A phenylalanine near the start of the target's chain stood out in this site, on a greasy helical surface of leucines and isoleucines next to the more polar C-terminal tail. The target was a tRNA methyltransferase from Bacillaceae, and the binder an antibody Fv.

Target sequence: MKLFETIINMKLNRITTSELLSFSRQQGITLSNTEADHIVALLKGKSVNIFEQTERAKLLVQIEKIIGSERAKHIEQLFYSLTGN

Starting design: VH: DVQLQESGPSLVKPSQTLSLTCSVTGDSSSRGYWSWIRKFPGNRLEYMGYVTYSGFTYYNPSLKSRISITRDTSKNQYYLDLNSVTTEDTATYYCANTMDDYWGQGTLVTVSA VL: DIVLTQSPATLSVTPGNSVSLSCRASQSFLGIYHWYQQKSHESPRLLIKAGSFKMSGIPSRFSGSGSGTDFTLSINSVETEDFGMYFCQQEGVGPRTFGGGTKLEIK

A model of the two together, with the target as the first chain:
């Protein structure tokens, strides 16, 4: 769904640290404020298209470096769920 | 064009498992949230959950201990199992692909002794 | 735990008058909000996607607005075919929930 994907990408492009912390808590992923700040820096203003496989993979490698493999895998599953695949 | 149709029993006894099938016909994409949604008497809607083509699932937390949604991609069918039903599970059950706004006609399931 | 609160529960209106239906979300991160219409004995029908994007074939008298946690469905000059139930619905990566609905009925 092109409209759905555009809206999600726009929301991530404008994401704040408080929004990410609130979201991660809802998903059962614990993030420190510092970890959340670093992840926001990868997203905010970067116009990342998480529905494009190459861009998504590059983002997830960077997220893994911040929060480790297990939490990064959980985030990967959440991004994949948004594709409807 | 895509068509969805629910099938299964119209009457189920308390404590049994409610099992429904959603059959999908037409030229459908593999993408979508293949969902079950129910309407209670009194017109309240509840999103029960979905499965994707790849098998990723979401379940409403209020149902998580009782619900299972599965698929058979070779048959283009999606399934709802709701365990341990009570009379409060009486509703019209819809299958839908909410990504593309395709809905079945709905099937009334009554739970009664 | 996202709750969508719709108000009013029932809205009585004379055809030709304009109305606004309200939906308030208890939380909103990555939530995408939709408006559905459901007439008697029909399946729900998506009217407004993502707060403001009108679906193909939906009359111009319908519009959606709002942001954050507060959303409005507006119907200018209600027609008799518009009576029925209206639901807001949240989706995205978070919980998928419907509001309690607003019944639009003839006054």
């Amino acid at each position: 769904m092109k409209l759905f994907e555009t809206i999600i990408n726009m929301k991530l492009n404008r994401i704040t640290t408080s929004e990410l912390l609130s979201f991660s808590r809802q998903q059962g992923i614990t993030l420190s404020n510092t970890e959340a700040d670093h992840i926001v820096a990868l997203l905010k203003g970067k116009s990342v298209n998480i529905f494009e496989q190459t861009e998504r993979a590059k983002l997830l490698v960077q997220i893994e470096k911040i929060i480790g493999s297990e939490r990064a895998k959980h985030i990967e599953q959440l991004f994949y769920s948004l594709t409807g695949n | 064009d895509v068509q969805l149709q629910e099938s299964g029993p119209s009457l189920v006894k308390p404590s049994q498992t409610l099992s429904l099938t959603c059959s999908v016909t037409g030229d459908s994409s593999s993408r979508g949230y293949w969902s079950w949604i129910r309407k209670f008497p009194g017109n309240r809607l509840e999103y029960m959950g979905y499965v994707t083509y790849s098998g990723f699932t979401y379940y409403n937390p209020s149902l998580k201990s009782r619900i299972s949604i599965t698929r058979d991609t070779s048959k283009n069918q999606y399934y709802l199992d709701l365990n341990s039903v009570t009379t409060e599970d009486t509703a019209t059950y819809y299958c839908a692909n909410t990504m593309d706004d395709y809905w079945g006609q709905g099937t009334l399931v009554t739970v009664s002794a | 735990d996202i709750v969508l609160t719709q108000s009013p529960a029932t809205l009585s209106v004379t055809p030709g008058n304009s109305v606004s239906l309200s939906c308030r979300a208890s939380q909103s991160f990555l939530g995408i909000y939709h408006w559905y219409q459901q007439k008697s004995h029909e399946s729900p029908r998506l009217l407004i996607k993502a707060g403001s994007f009108k679906m193909s074939g939906i009359p111009s008298r319908f519009s959606g607005s709002g942001s954050g946690t507060d959303f409005t469905l507006s119907i200018n000059s209600v027609e008799t075919e518009d009576f029925g139930m209206y639901f807001c619905q949240q989706e995205g990566v978070g919980p998928r929930t419907f509001g309690g609905g607003t019944k639009l009925e003839i006054k």

That phenylalanine was target F4. The light chain covered it and its hydrophobic neighbours, while the heavy chain hydrogen-bonded to the target's backbone from S81 to N85. Numbering is sequential along each chain, not by an antibody scheme. All structures and binding effects here were computed, not measured, and may be mistaken.

The first step was light-chain A50→G + F53→V. The alanine had grazed target I7, and the phenylalanine had rested on target L3. By the model, the variant was less likely to bind. It had no reliable pose, perhaps because shrinking both side chains removed too much hydrophobic cover.

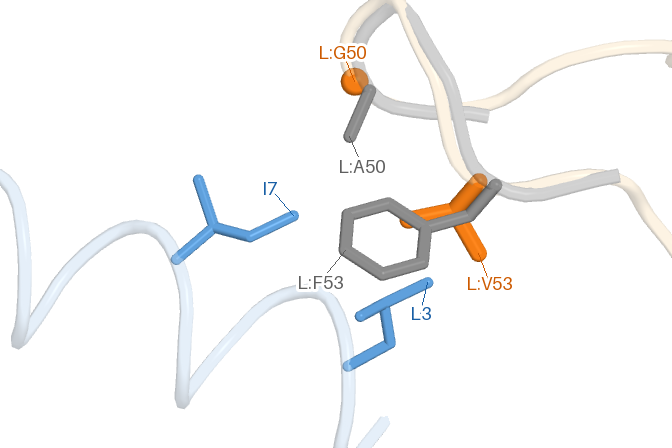
Light-chain A50→G + F53→V overlaid on the earlier pose near target L3 and I7, with old side chains gray, new ones orange and target residues blue. In every panel, a dashed line is a polar contact in that particular model; the text follows the consensus of the predictions, so the two can differ.

Next came heavy-chain T52→V + M99→R. The threonine had lain against target G84 and N85, hydrogen-bonding to the latter's backbone, and the methionine had touched target M1. Binding was predicted to be less likely, with no clear placement. Valine has threonine's shape without its hydroxyl, a plausible cost, though the arginine's share was unknown.

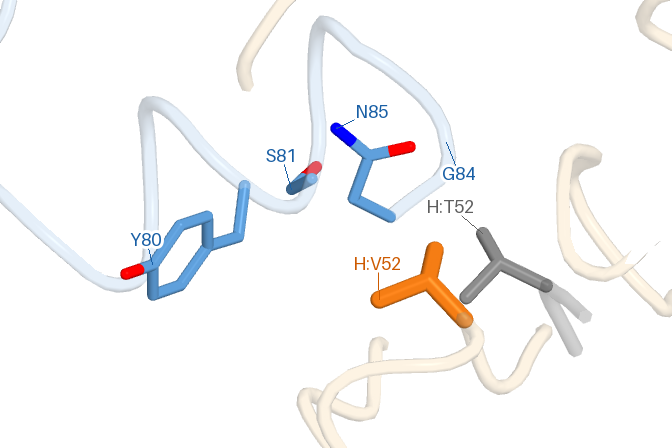
Heavy-chain T52→V beside target Y80, S81, G84 and N85.

Step three paired heavy-chain T52→V + light-chain F53→Y, altering the threonine at target G84 and N85 and the ring on target L3. The model judged this less likely to bind. No dependable contacts emerged to show whether removing one hydroxyl or adding the other mattered more.

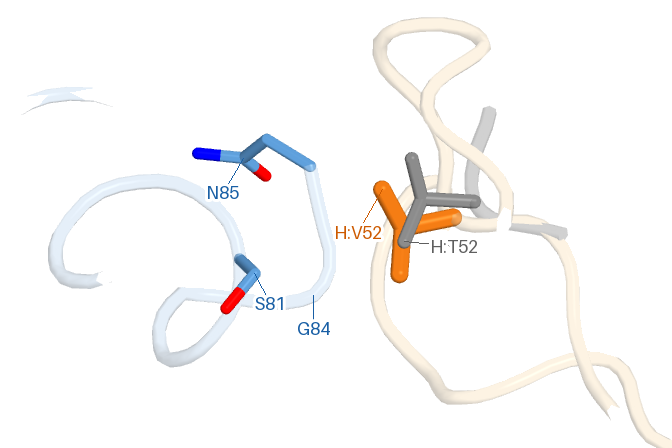
Heavy-chain T52→V overlaid on the earlier pose, with target S81, G84 and N85.

Heavy-chain T52→E + light-chain F53→L revisited the same contacts with the target's tail and L3. The predicted chance of binding fell, and the pose was uncertain. Glutamate may have been unwelcome near the target's terminal carboxylate, while leucine offered less surface than a ring.

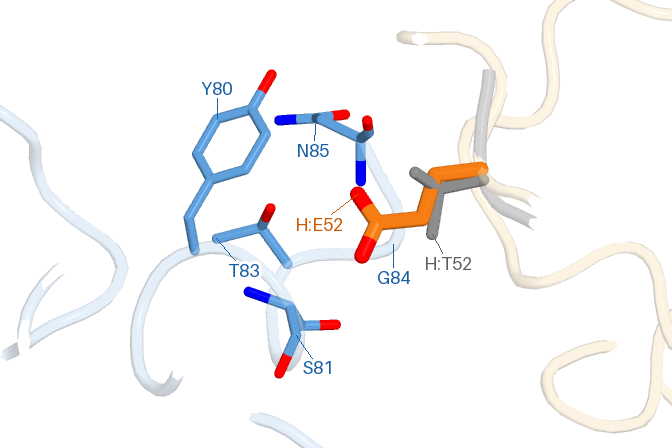
Heavy-chain T52→E overlaid on the earlier pose, near target Y80, G84 and N85.

In step five, heavy-chain T52→V + light-chain F29→Y changed that threonine along with a phenylalanine lying across target I15, E19 and F23. This came out less likely to bind, and the model could not place it securely. All four variants lacking heavy-chain T52 had now lost ground, suggesting that its small polar side chain mattered, although it was never swapped alone.

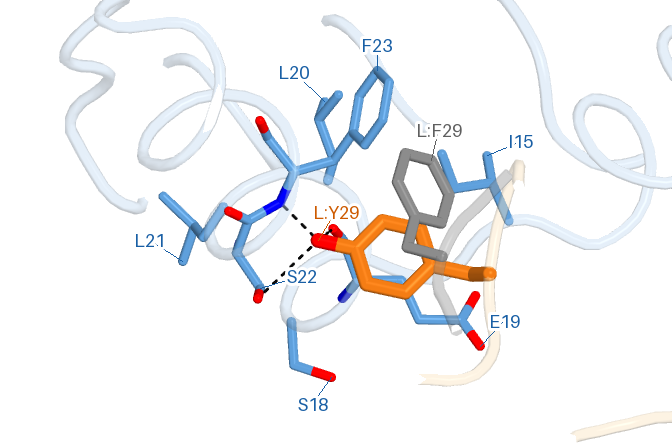
Light-chain F29→Y among target I15, E19, S22 and F23.

Heavy-chain R31→L + light-chain F29→W followed. The arginine had formed a salt bridge with target E5 and a hydrogen bond to the target's T83 backbone; the phenylalanine had covered target I15, E19 and F23. The model rated binding less likely and gave no firm pose. Tryptophan's bulk, or a greasy leucine in polar surroundings, could have been responsible.

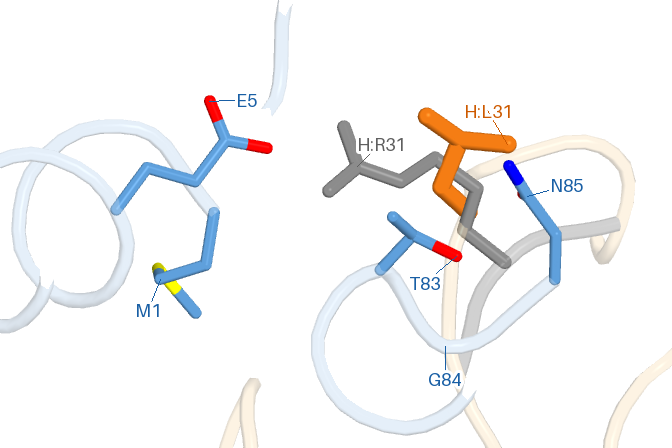
Heavy-chain R31→L overlaid on the earlier pose, with target E5, T83 and N85.

Step seven was heavy-chain S54→N + light-chain G92→A. The serine had hydrogen-bonded to the backbone of target N85, and the glycine had just reached target L82. The pair was less likely to bind, by the model. Its contacts were unresolved, leaving open whether the longer asparagine or lost glycine flexibility was the trouble.

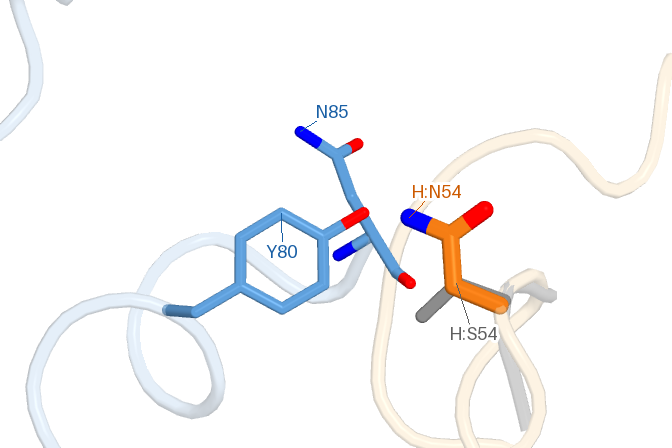
Heavy-chain S54→N overlaid on the earlier pose, beside target Y80 and N85.

Still from the starting design, heavy-chain M99→R + light-chain F53→Y replaced the residues touching target M1 and L3, respectively. Predicted binding was about as likely as before, so neither swap was kept. The tyrosine stayed on target L3, the new arginine brushed target K2, T83 and G84, and heavy-chain R31 lost its bonds to target E5 and T83. Both swaps seemed tolerable, pointing further suspicion at heavy-chain T52→V in steps two and three.

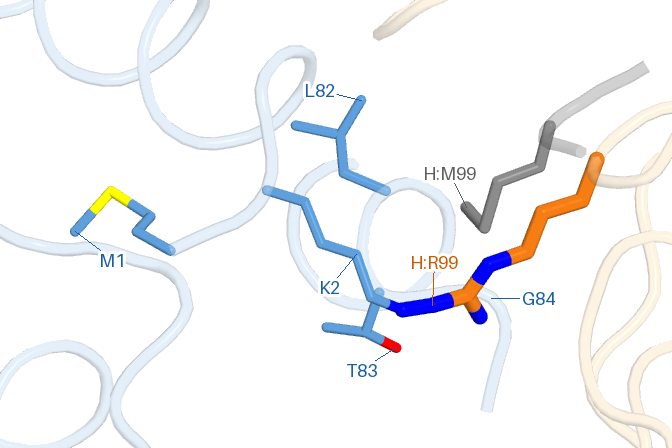
Heavy-chain M99→R with target M1, K2, T83 and G84.

Step nine combined heavy-chain Y33→F + M99→R. The tyrosine had hydrogen-bonded to the target's backbone at S81 and L82 and leaned on its G84; the methionine had met target M1. This was more likely to bind, by the model, and became the best design so far. The phenylalanine lay along target S81 through G84, while the arginine pressed on target F4 and bonded to the target's L82 backbone. Light-chain R96 picked up the backbone of target S81, and heavy-chain F56 reached target Y80. The arginines appeared to take over the lost hydroxyl's partners, freeing the ring to pack, so the swaps may have worked together.

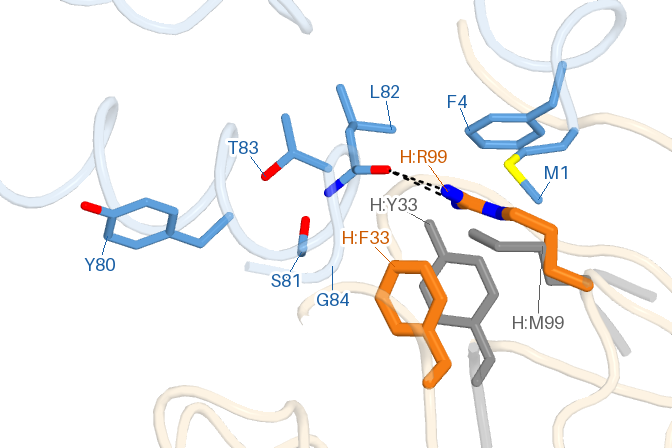
Heavy-chain Y33→F + M99→R with target M1, F4 and Y80 through G84.

On that background came heavy-chain S54→V + light-chain F29→Q. The serine had held the backbone of target N85; the phenylalanine had contacted target K11, I15, E19 and F23, its backbone also bonding to the lysine. Binding became far less likely in the model, with no settled pose. Glutamine probably made a poor cover for that largely hydrophobic patch, though the valine may have contributed.

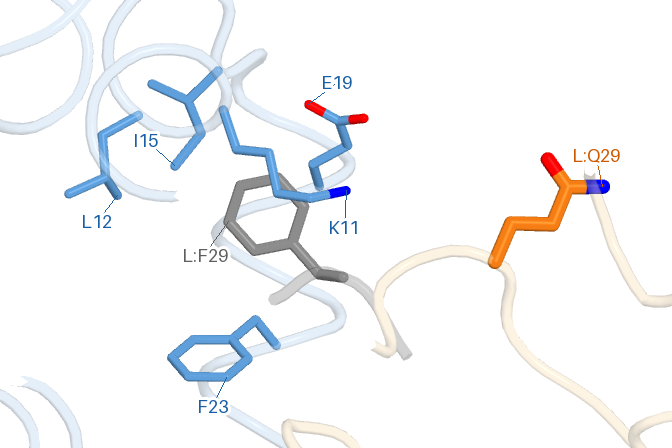
Light-chain F29→Q overlaid on the earlier pose, near target K11, I15, E19 and F23.

Step eleven tried light-chain G31→A + I32→V. The glycine had skimmed target K11, and the isoleucine had sat against target F4, I7 and I8. The model found this more likely to bind, and both swaps were carried forward. Alanine lightly touched target I8 and K11, while valine kept target F4 and I7. Moving a methyl group's worth of bulk along the loop may have improved its fit, but the contacts hardly explained the gain.

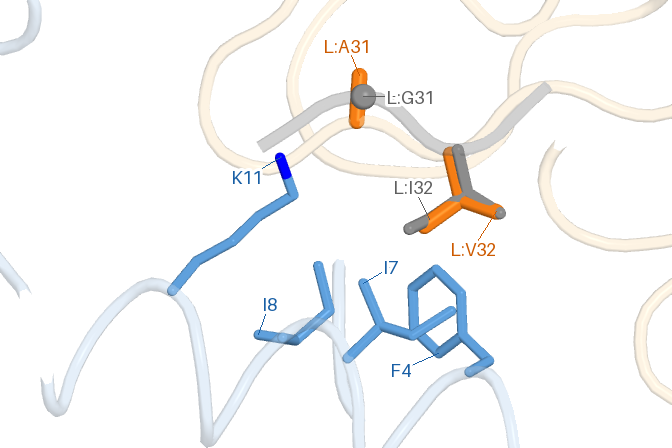
Light-chain G31→A + I32→V against target F4, I7, I8 and K11.

Light-chain L30→F + E91→N then changed a leucine nestled among target I8, L12 and F23 and a glutamate lying on target F4. The predicted likelihood of binding dropped sharply. No trustworthy pose remained; the ring may have crowded the leucine's niche, or the shorter asparagine may have fallen short of target F4.

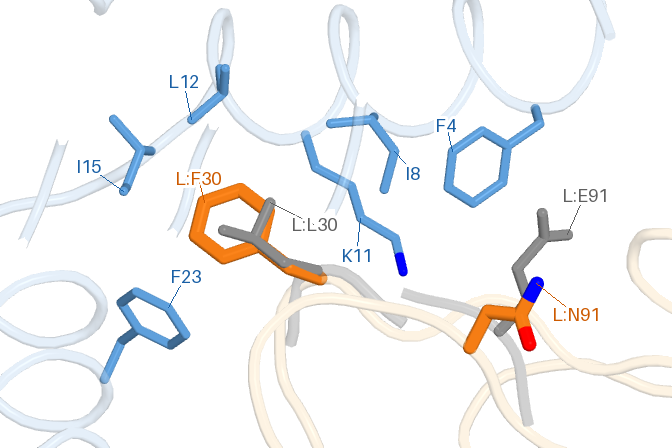
Light-chain L30→F + E91→N with target F4, I8, L12 and F23.

Step thirteen was light-chain F29→Y + L30→I, where phenylalanine had touched target I15 and F23, and leucine target I8, L12 and F23. Conservative as they were, these swaps left the design far less likely to bind, by the model, and without a convincing placement. The patch seemed sensitive to an added hydroxyl, altered branching, or both.

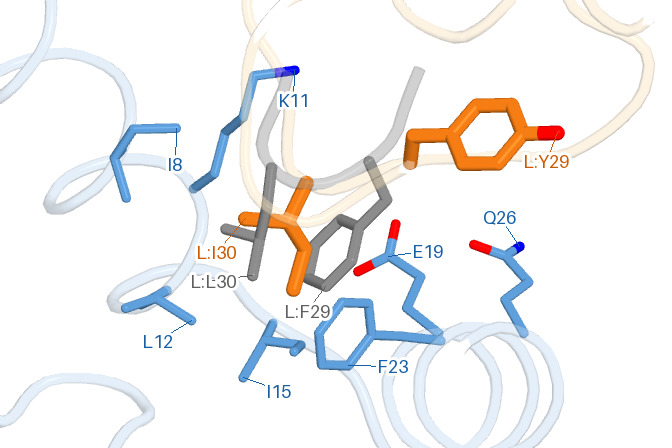
Light-chain F29→Y + L30→I with target I8, L12, I15 and F23.

Heavy-chain F33→L + light-chain L30→Q exchanged the ring along target S81 through G84 and the leucine on target I8, L12 and F23. The model made binding much less likely and left the contacts undefined. Burying a polar amide among hydrophobic residues was a plausible cost, inseparable here from losing the ring.

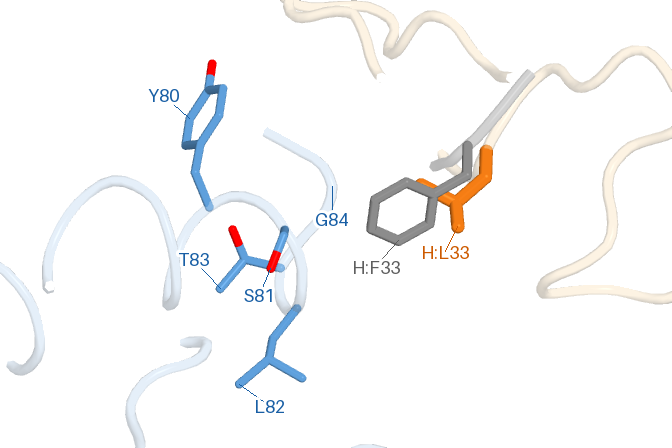
Heavy-chain F33→L overlaid on the earlier pose, along target Y80 through G84.

Step fifteen introduced heavy-chain G32→H + light-chain E91→F. The glycine had bonded backbone to backbone with target G84, and the glutamate had rested on target F4. The result was less likely to bind, by the model. The pose shifted: histidine found no stable partner, and the new phenylalanine only grazed target S81 and L82. Heavy-chain F33 left target L82 through G84, while heavy-chain R31 and T52 bonded to target Y80 and Q77, respectively. Added bulk probably displaced the antibody.

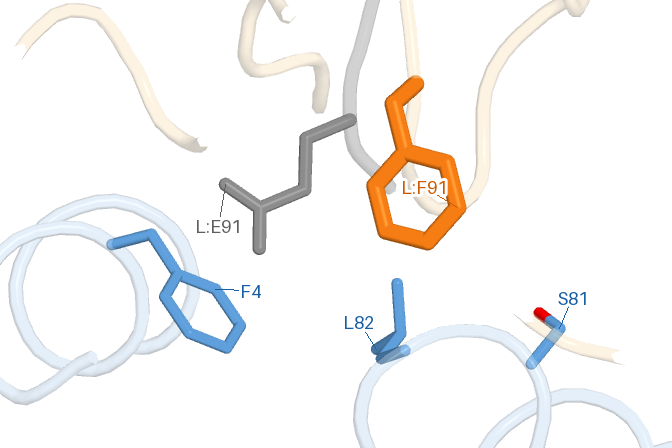
Light-chain E91→F near target F4, S81 and L82.

Heavy-chain F33→V + F56→R replaced two rings, the first along target S81 through G84 and the second on target Y80 and S81. The modelled chance of binding hardly moved, and the best design so far stood. Valine just reached target G84, arginine lay against target Y80 and N85, and heavy-chain G32 and light-chain R96 lost their bonds to the target's backbone. Heavy-chain Y58 gained packing and a hydrogen bond at target S81, perhaps compensating.

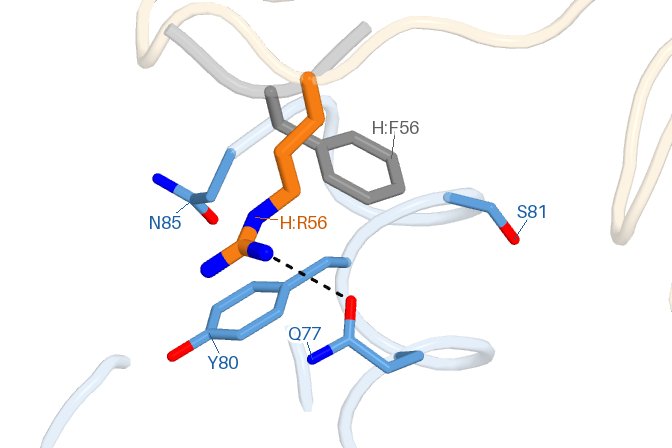
Heavy-chain F56→R beside target Q77, Y80, S81 and N85.

Step seventeen was heavy-chain R31→S + S54→N. The arginine had engaged target E5 and the backbone of target T83, and the old serine the backbone of target N85. Binding was predicted to be more likely, and both swaps were kept. The new serine packed against target N85, and the asparagine hydrogen-bonded to target Y80. Heavy-chain G32 and T52 gave up their bonds to the tail's backbone, and heavy-chain F56 left target S81. Holding a tyrosine on a helix may have been worth more than holding a presumably mobile chain end.

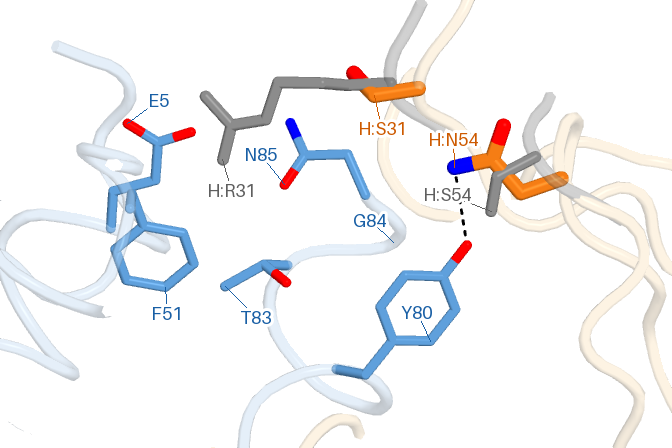
Heavy-chain R31→S + S54→N with target E5, Y80, T83 and N85.

Light-chain F53→Y + E91→L altered the residues resting on target L3 and F4, respectively. By the model, this was far less likely to bind. In a shifted pose, the tyrosine bonded to target K2 and packed against it and target F4, while the leucine had no consistent contact. Heavy-chain F33 traded target T83 and G84 for Q77 and L78, heavy-chain Y50 bonded to target H74, and heavy-chain F56 left target Y80. Since the tyrosine had been tolerated in step eight, losing the glutamate was the likelier cause.

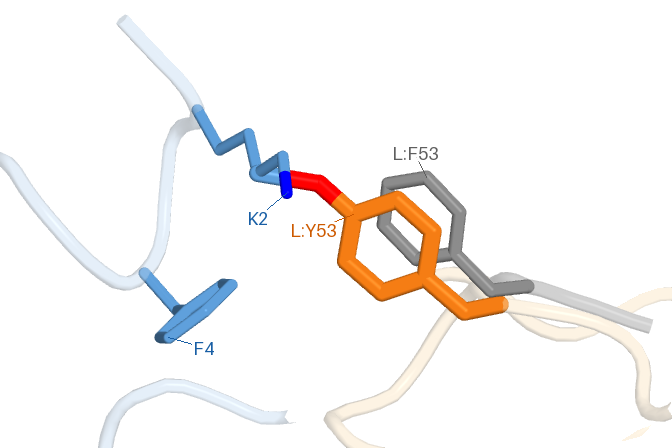
Light-chain F53→Y near target K2 and F4, with the old binder overlaid on the new pose.

The overall best came from step seventeen, carrying heavy-chain R31→S + Y33→F + S54→N + M99→R and light-chain G31→A + I32→V. By the model it was far more likely to bind than the start, although confidence in its interface was only moderate.

Final design: VH: DVQLQESGPSLVKPSQTLSLTCSVTGDSSSSGFWSWIRKFPGNRLEYMGYVTYNGFTYYNPSLKSRISITRDTSKNQYYLDLNSVTTEDTATYYCANTRDDYWGQGTLVTVSA VL: DIVLTQSPATLSVTPGNSVSLSCRASQSFLAVYHWYQQKSHESPRLLIKAGSFKMSGIPSRFSGSGSGTDFTLSINSVETEDFGMYFCQQEGVGPRTFGGGTKLEIK

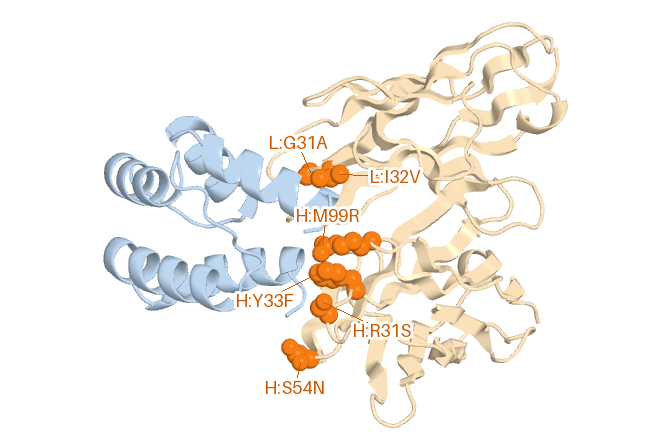
The whole final complex, with the target pale blue, the binder pale orange and side chains that differ from the start as orange spheres.

On the target's hydrophobic face, the predictions favored closely fitted nonpolar side chains: light-chain F29 on target I15 and F23, light-chain L30 on target I8 and L12, the compact light-chain A31 and V32 pair near target F4, I7 and I8, and a ring at light-chain 53 on target L3. Target F4 also took the long charged side chains of light-chain E91 and heavy-chain R99. Toward the target's C-terminus, they favored heavy-chain F33 along target S81 through G84, arginines at heavy-chain 99 and light-chain 96 bonding to that backbone, a small heavy-chain S31 by target N85, and polar heavy-chain T52 and N54 bonding to target Y80, with heavy-chain F56 packed alongside. The salt bridge to target E5 appeared dispensable. The swaps to avoid were those at heavy-chain T52 and light-chain F29, L30 and E91: every variant that changed one was predicted less likely to bind, though always with a second swap present.